Interviewer: A lysine on a loop, in a site that also holds several acidic residues, is the landmark of our target, an outer membrane protein beta-barrel domain-containing protein from Shewanella.

The target sequence, possibly a single domain, is: MIVFDEVTMMKINTILAATLCSSLMVANAQAADVDYFIGAGTGYQTDTINGDVIKDTDGLPIILRAGVVINEQHRVTGTFSYMEDKFSIGEQDYKHEQYSWLVSYDYLIPVAKNTQLFMGVTAGGNDNKVAGKASADFTWGGQAGVTYQWNEHFSSDLGYRYLEQDYSKNGVDIDNSQQVYLTLDYKF

The starting nanobody is: EVQLVESGGGVVQPGGSLRLSCAASGFTFSSKYMSWVRQAPGKGPEWVSWISKIGGYTFYADSVKGRFTISRDNSKNTLYLQMNSLRPEDTALYYCATDGLADGYYPSSSQGTLVTVSS

Predicted starting complex, target first:
């Protein structure tokens, strides 16, 4: 049996370790101003699947993330998200689970007091499980949004992320995922 | 133990210029966002300007935008406000503040520097 939770924990630890390691190396080399953060949030995700199956999946993901902001302009983030979507056909309930593991870079642009726009790129992987079938797919794309600083420590992101997937098999393409997300972040 | 000491205020004619300074001690200055706040006679505090930790971002209230410039020198633990094209409505007690208190910007104790713009 493949231990799904073990693979998930390894991916989380790897993303967090890589993000932290990269920020520490930059800070040490340049005496850069570095802020570390962790965050949590949720969102709304719609998936588009090619062919006759119109599956804009409506889910409320749980989002956990950690990362660094370097010199107030460069943000590198590791993100884990979990989405569970349930639907019924007759009396039977069915379950779709998706785990996402993302690494992102955002460029931050100040536009008002306590307000920054961000735009950036993302790459990572999705692990999908539907009716006993599992797949793991590479994904990449970009995001844009707004960050509001409530105070020295807390901020919120409202963002839009567009991800494509590297999957095409026997007439079935998973085209893209679109997500609007809202996070609350704590800076150390 | 935190100290913020303002200086540079005075009396100036409309259209004149002043440069305010805020000397900081008792904390790591380079790790804090800093603000200038002013309080005109008989009014509540008004935020004037804000600067990020290393000065990469600066922001201004609409009433002072284009006339005031905030800056900082982290090697000297000092915050500055260059005020140009002063108007009578800029008359106020000016003070600096840090993030670090529960309700946002506080003046350092009862310190501050008075700016009076009058003909």

Numbering runs sequentially along each chain and follows no antibody scheme. How should we read this series of variants?

Designer: Every structure, and every gain, loss or tie, is computed rather than measured. Each candidate is compared with the working design, the best one so far.

Interviewer: What does Y57A do in the binder?

Designer: The modelled interaction stays about the same, so the working design is unchanged. Y57 rests against target E72 and P110 and hydrogen bonds to the backbone of target E72 and L108. Alanine keeps only the P110 contact, while binder K53 gains packing against E72. The tyrosine's extra contacts appear dispensable here.

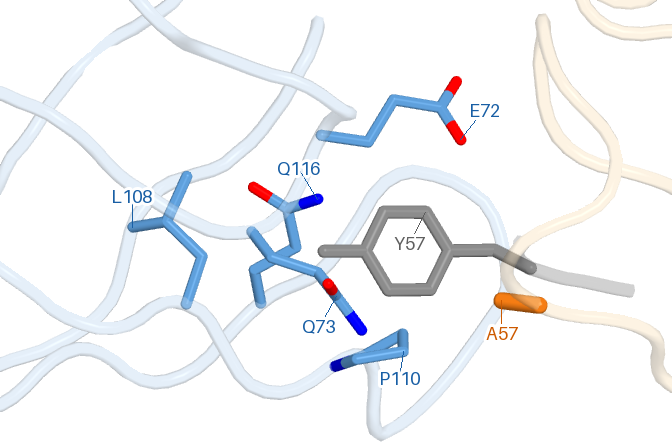
Y57A is shown near target E72, L108 and P110, with the old side chain gray, the new one orange and target residues blue. The close-ups each come from a single predicted structure, whose polar contacts are dashed; the description keeps to bonds found in a majority of the models.

Interviewer: What about D99H?

Designer: That is a predicted loss, and D99 stays. The aspartate has no consistent target contact in this design, yet with histidine the binder cannot be placed reliably. The contacts do not explain why.

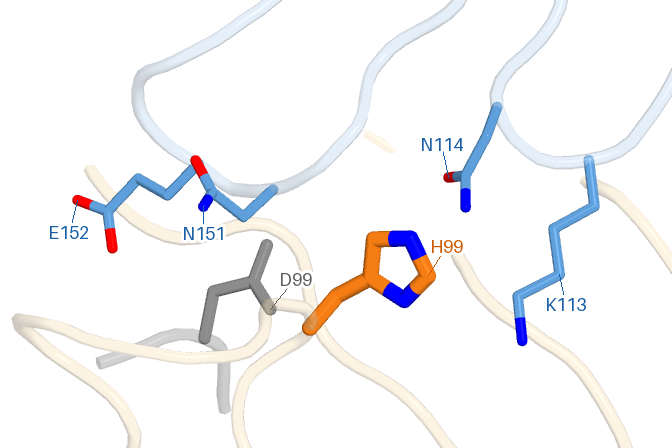
D99H is laid onto the earlier design's pose, beside target K113, N114, N151 and E152.

Interviewer: How does F59R fare?

Designer: The modelled interaction gets much weaker, so the edit is dropped. Binder F59 lies along target P110, V111, A112 and K113, and the arginine candidate has no dependable pose. That stretch is largely nonpolar and ends in a positive charge, so it probably suits an aromatic ring far better than another positive side chain.

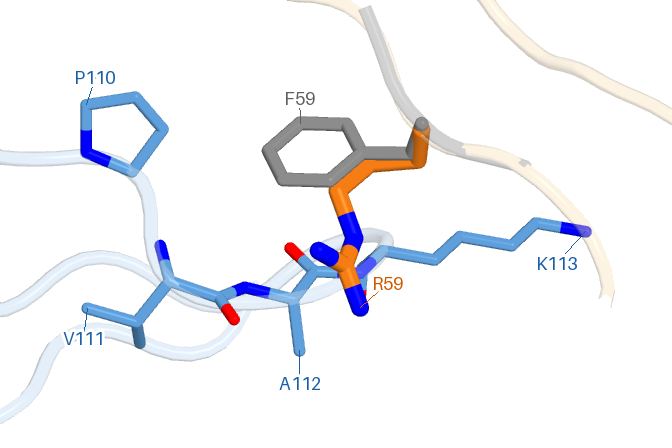
F59R is laid onto the earlier design's pose, beside target P110, V111, A112 and K113.

Interviewer: And D99N?

Designer: It gives a predicted loss and is set aside. Asparagine nearly matches aspartate in shape, but the pose again becomes uncertain. Both replacements remove a negative charge, which suggests that the charge matters, although D99 has no steady contact at this stage to confirm it.

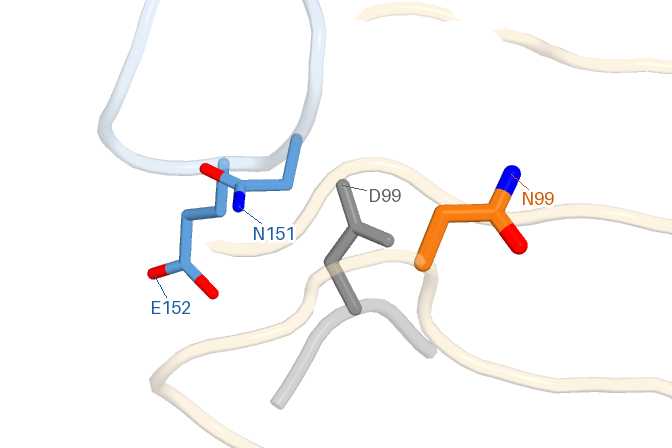
D99N is laid onto the earlier design's pose, near target N151 and E152.

Interviewer: What happens with G100N?

Designer: The modelled interaction gets stronger, and this candidate becomes the working design. Glycine has no lasting target contact, and asparagine only grazes target W150, N151 and E152. Elsewhere, binder L101 gains packing against target K113 and Q149, and binder Y57 against target Q73. The benefit may be indirect, with a less flexible residue helping to position the binder's loop.

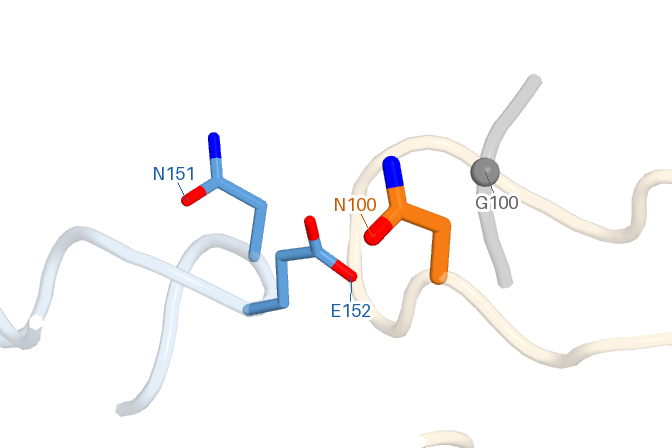
G100N appears near target N151 and E152, with the old binder laid onto the new pose.

Interviewer: What comes of L101Q?

Designer: A large predicted loss, so leucine remains. L101 nestles among target K113, N114, Q149 and N151, whereas the glutamine candidate finds no reliable placement. Those target residues have polar tips, but their side chains also offer carbon surfaces, which may favor a nonpolar partner.

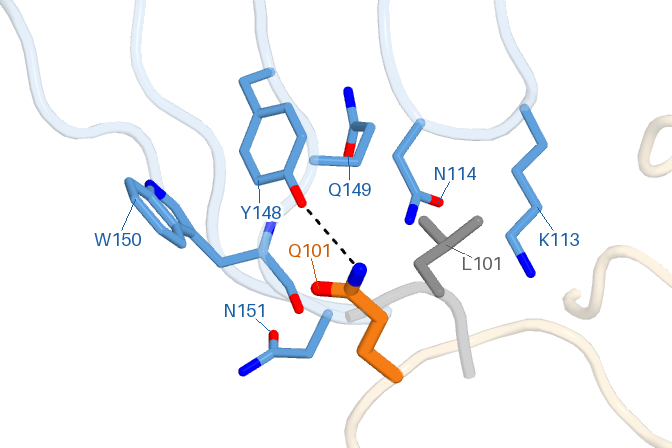
L101Q is shown with target K113, N114, Y148, Q149, W150 and N151.

Interviewer: How about P107D?

Designer: This is a predicted gain, and it joins G100N in the working design. Proline has no steady target contact, and the aspartate sits near target E152, a pairing of like charges that would not normally help. However, binder N100 gains a backbone-to-backbone hydrogen bond with E152, and the backbone of binder L101 bonds to target N114. In exchange, binder Y33 loses its hydrogen bond to target Q149, and binder A102 loses its backbone bond and packing with target W150. A resettled loop seems a likelier cause than the aspartate's own contact.

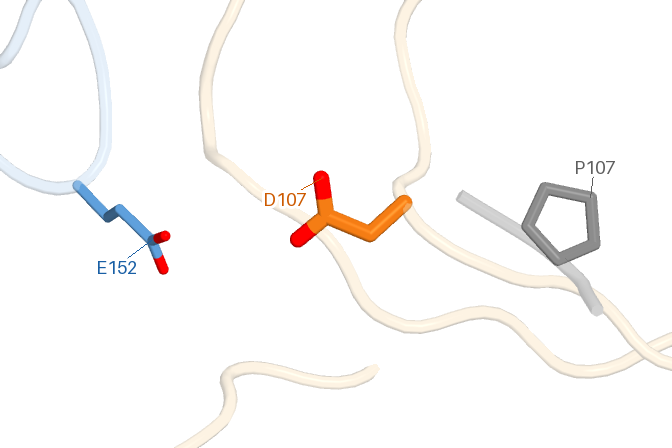
P107D appears near target E152, with the old binder laid onto the new pose.

Interviewer: What does L101V do?

Designer: It makes the modelled interaction much weaker and is not kept. Valine still touches target N114 and Q149, but lacks leucine's packing against target K113 and N151 and its backbone hydrogen bond to N114. The bond between binder N100 and target E152 also goes, though binder K32 gains packing on E152. A shorter side chain that branches close to the backbone may both reach less far and disturb the loop.

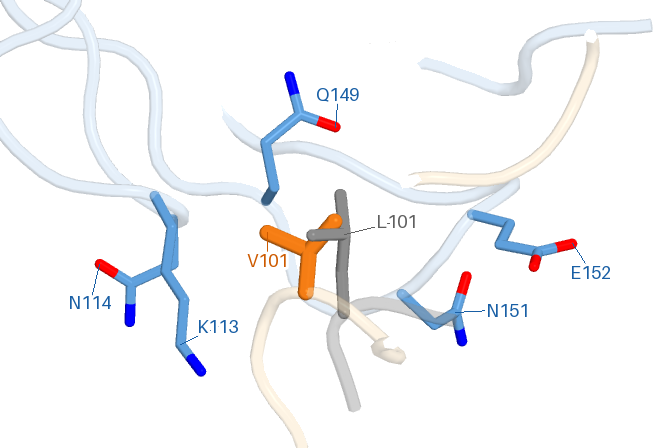
L101V is shown with target K113, N114, Q149, N151 and E152.

Interviewer: And G56A?

Designer: The prediction is essentially level, so glycine stays. Either residue only brushes target E72. Binder Y57 picks up a hydrogen bond to the backbone of target L108, without evident benefit.

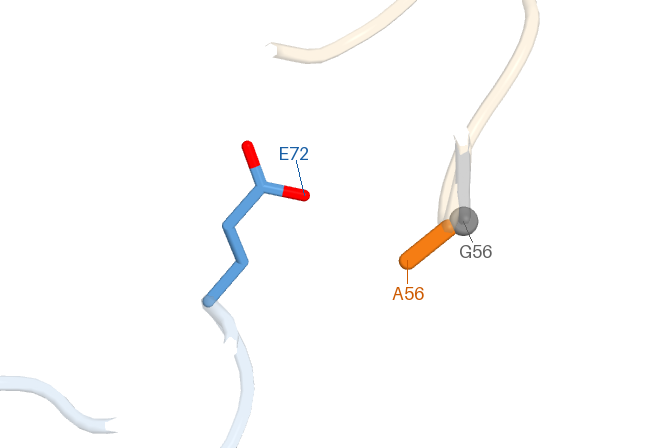
G56A is shown beside target E72.

Interviewer: Where does L101G land?

Designer: It is a predicted loss, leaving the working design as it is. Glycine merely skims target N114, Q149 and W150, giving up leucine's packing and backbone hydrogen bond. It costs less than valine, so side chain size alone cannot account for this position's preferences.

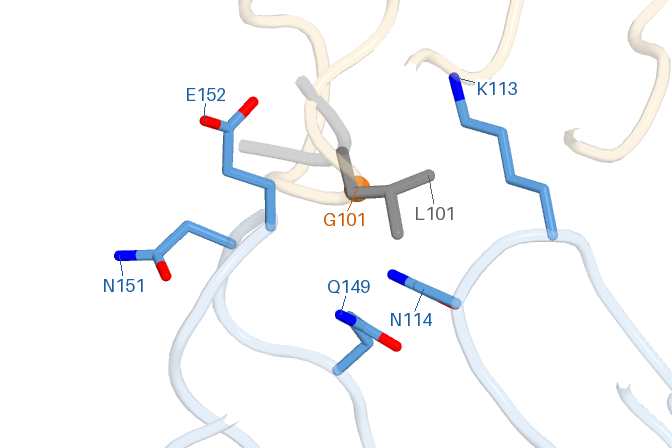
L101G is shown with target K113, N114, Q149, N151 and E152.

Interviewer: What about L101Q now that the binder carries D107?

Designer: The modelled interaction gets weaker, and leucine is retained. This time glutamine has a defined placement. It keeps the backbone hydrogen bond to target N114 and the packing against target N151, and adds a hydrogen bond to the backbone of target K113. It lacks leucine's packing on K113 and target Q149, and the added polar contact apparently does not compensate.

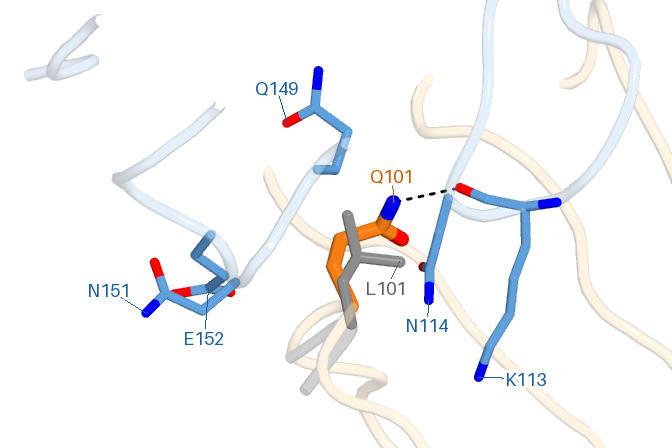
L101Q is shown among target K113, N114, Q149, N151 and E152.

Interviewer: And Y57A on the current working design?

Designer: Here it brings a predicted gain and is carried forward. Tyrosine packs against target E72 and P110 and hydrogen bonds to target Q73, while alanine touches only P110. Shedding contacts does not explain the improvement. Since the same edit is neutral on the starting design, its effect seems to depend on the rest of the binder.

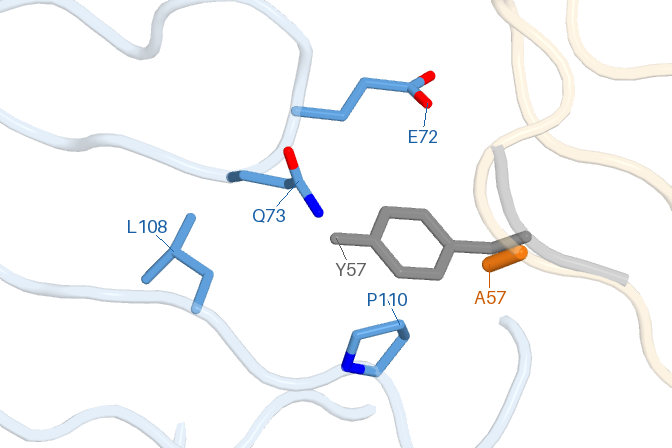
Y57A is shown with target E72, Q73, L108 and P110.

Interviewer: How does I54L compare?

Designer: There is no appreciable predicted change, so I54 stays. Isoleucine sits against target D33, N71 and E72. Leucine packs against target A32, D33 and N71, and its backbone hydrogen bonds to E72. These similar nonpolar side chains appear interchangeable here.

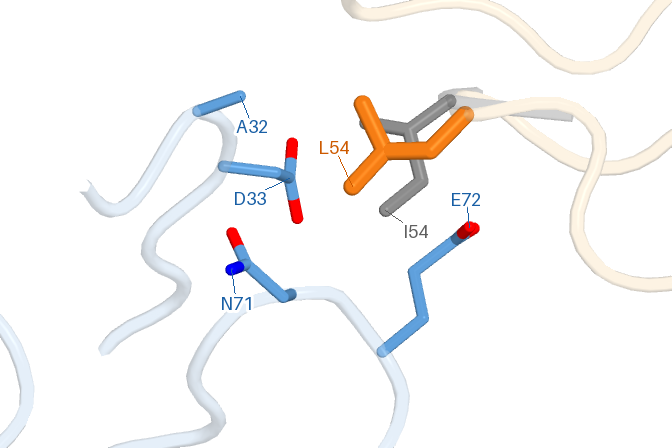
I54L is shown with target A32, D33, N71 and E72.

Interviewer: What follows from G55I?

Designer: The modelled interaction holds about steady, and the edit is not adopted. Glycine hardly meets target E72, whereas isoleucine bonds to it through the backbone and packs against target E72, Q73 and P110. Binder I54 gains a backbone hydrogen bond to E72 but loses its packing there and on target N71, and binder S52 loses its hydrogen bond to E72. The new contacts plausibly just offset the displaced ones.

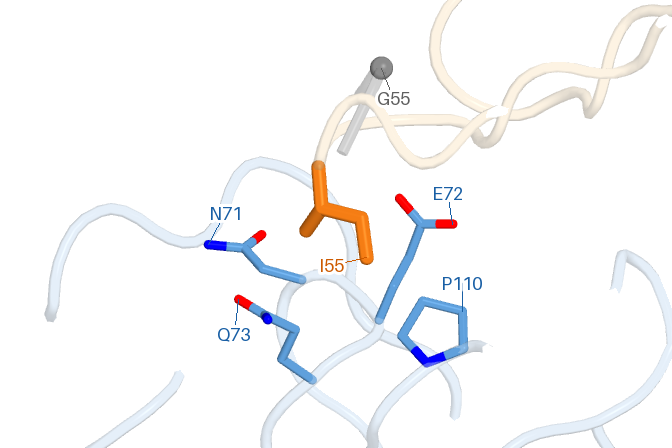
G55I appears with target N71, E72, Q73 and P110, with the old binder laid onto the new pose.

Interviewer: What about W50Y?

Designer: It is roughly a tie in the predictions, so W50 remains. Either ring lies against target K113, suggesting that both aromatics can cover the lysine's carbon chain. Binder Y33 adds packing on target E152, and binder I54 a backbone hydrogen bond to target E72, with no clear net effect.

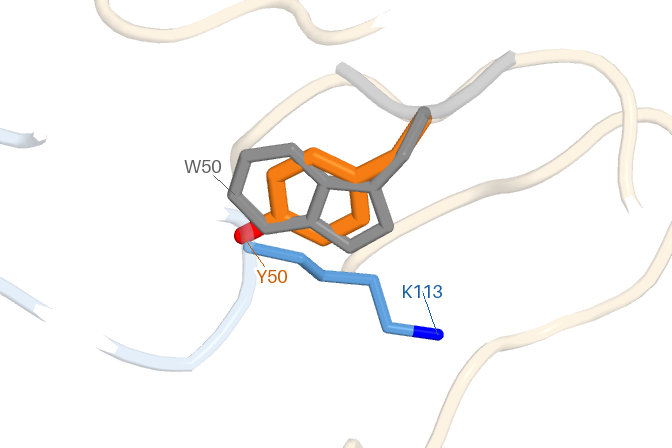
W50Y is shown beside target K113.

Interviewer: And I54R?

Designer: The result is a predicted loss, and isoleucine is kept. Arginine retains packing against target D33 and N71, hydrogen bonds to N71, and bonds through its backbone to target E72. It no longer packs against E72, and binder K53 loses its salt bridge to D33. Although the patch is acidic, a positive charge beside K53 may disrupt an existing pairing.

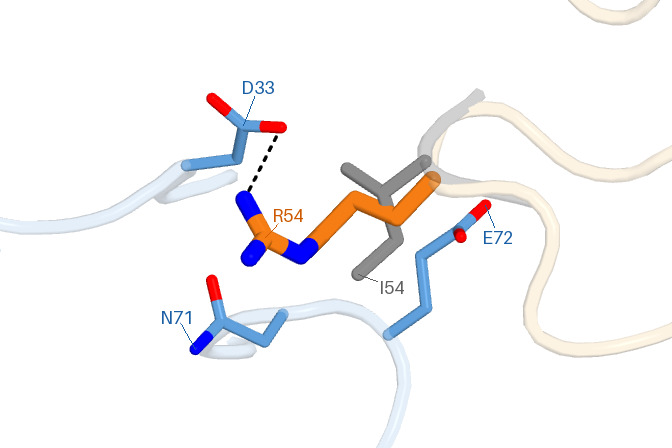
I54R is shown with target D33, N71 and E72.

Interviewer: Which design ranks best overall?

Designer: The one combining Y57A, G100N and P107D. Its modelled interaction is much stronger than that of the start, and its interface is predicted with confidence.

Its sequence is: EVQLVESGGGVVQPGGSLRLSCAASGFTFSSKYMSWVRQAPGKGPEWVSWISKIGGATFYADSVKGRFTISRDNSKNTLYLQMNSLRPEDTALYYCATDNLADGYYDSSSQGTLVTVSS

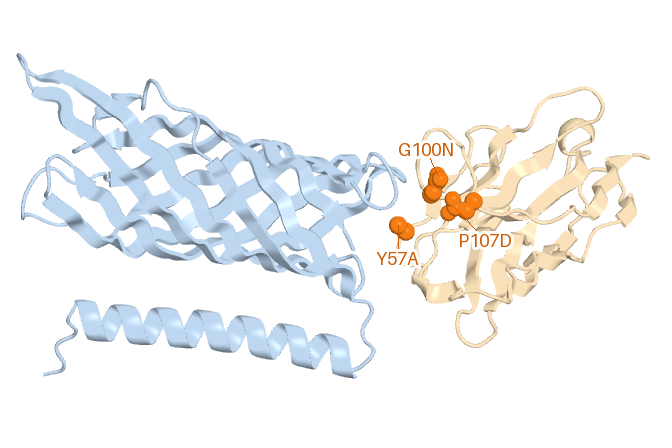
The whole final complex is shown with the target pale blue, the binder pale orange and the side chains that differ from the start as orange spheres.

Interviewer: What does this target want from a binder?

Designer: The predictions favor surrounding target K113. In the final model, binder W50, F59 and L101 pack against it, and binder D99 forms a salt bridge with it. That calls for tryptophan or tyrosine at 50, phenylalanine at 59, aspartate at 99 and leucine at 101.

The target's acidic residues take polar partners. Binder K53 pairs with target D33 and D35, binder K32 with target E152, and binder S52 hydrogen bonds to target E72, with isoleucine or leucine at binder position 54 packing alongside. Binder Y33 hydrogen bonds to target K187, and the backbones of binder N100 and L101 bond to target E152 and N114. Binder N100 and D107 are favored, perhaps for shaping that loop, and A57 is favored once they are present.

The predictions argue against arginine at binder positions 54 and 59, histidine or asparagine at 99, and valine, glycine or glutamine at 101. The added bulk tried at 55 and 56 brings no predicted gain.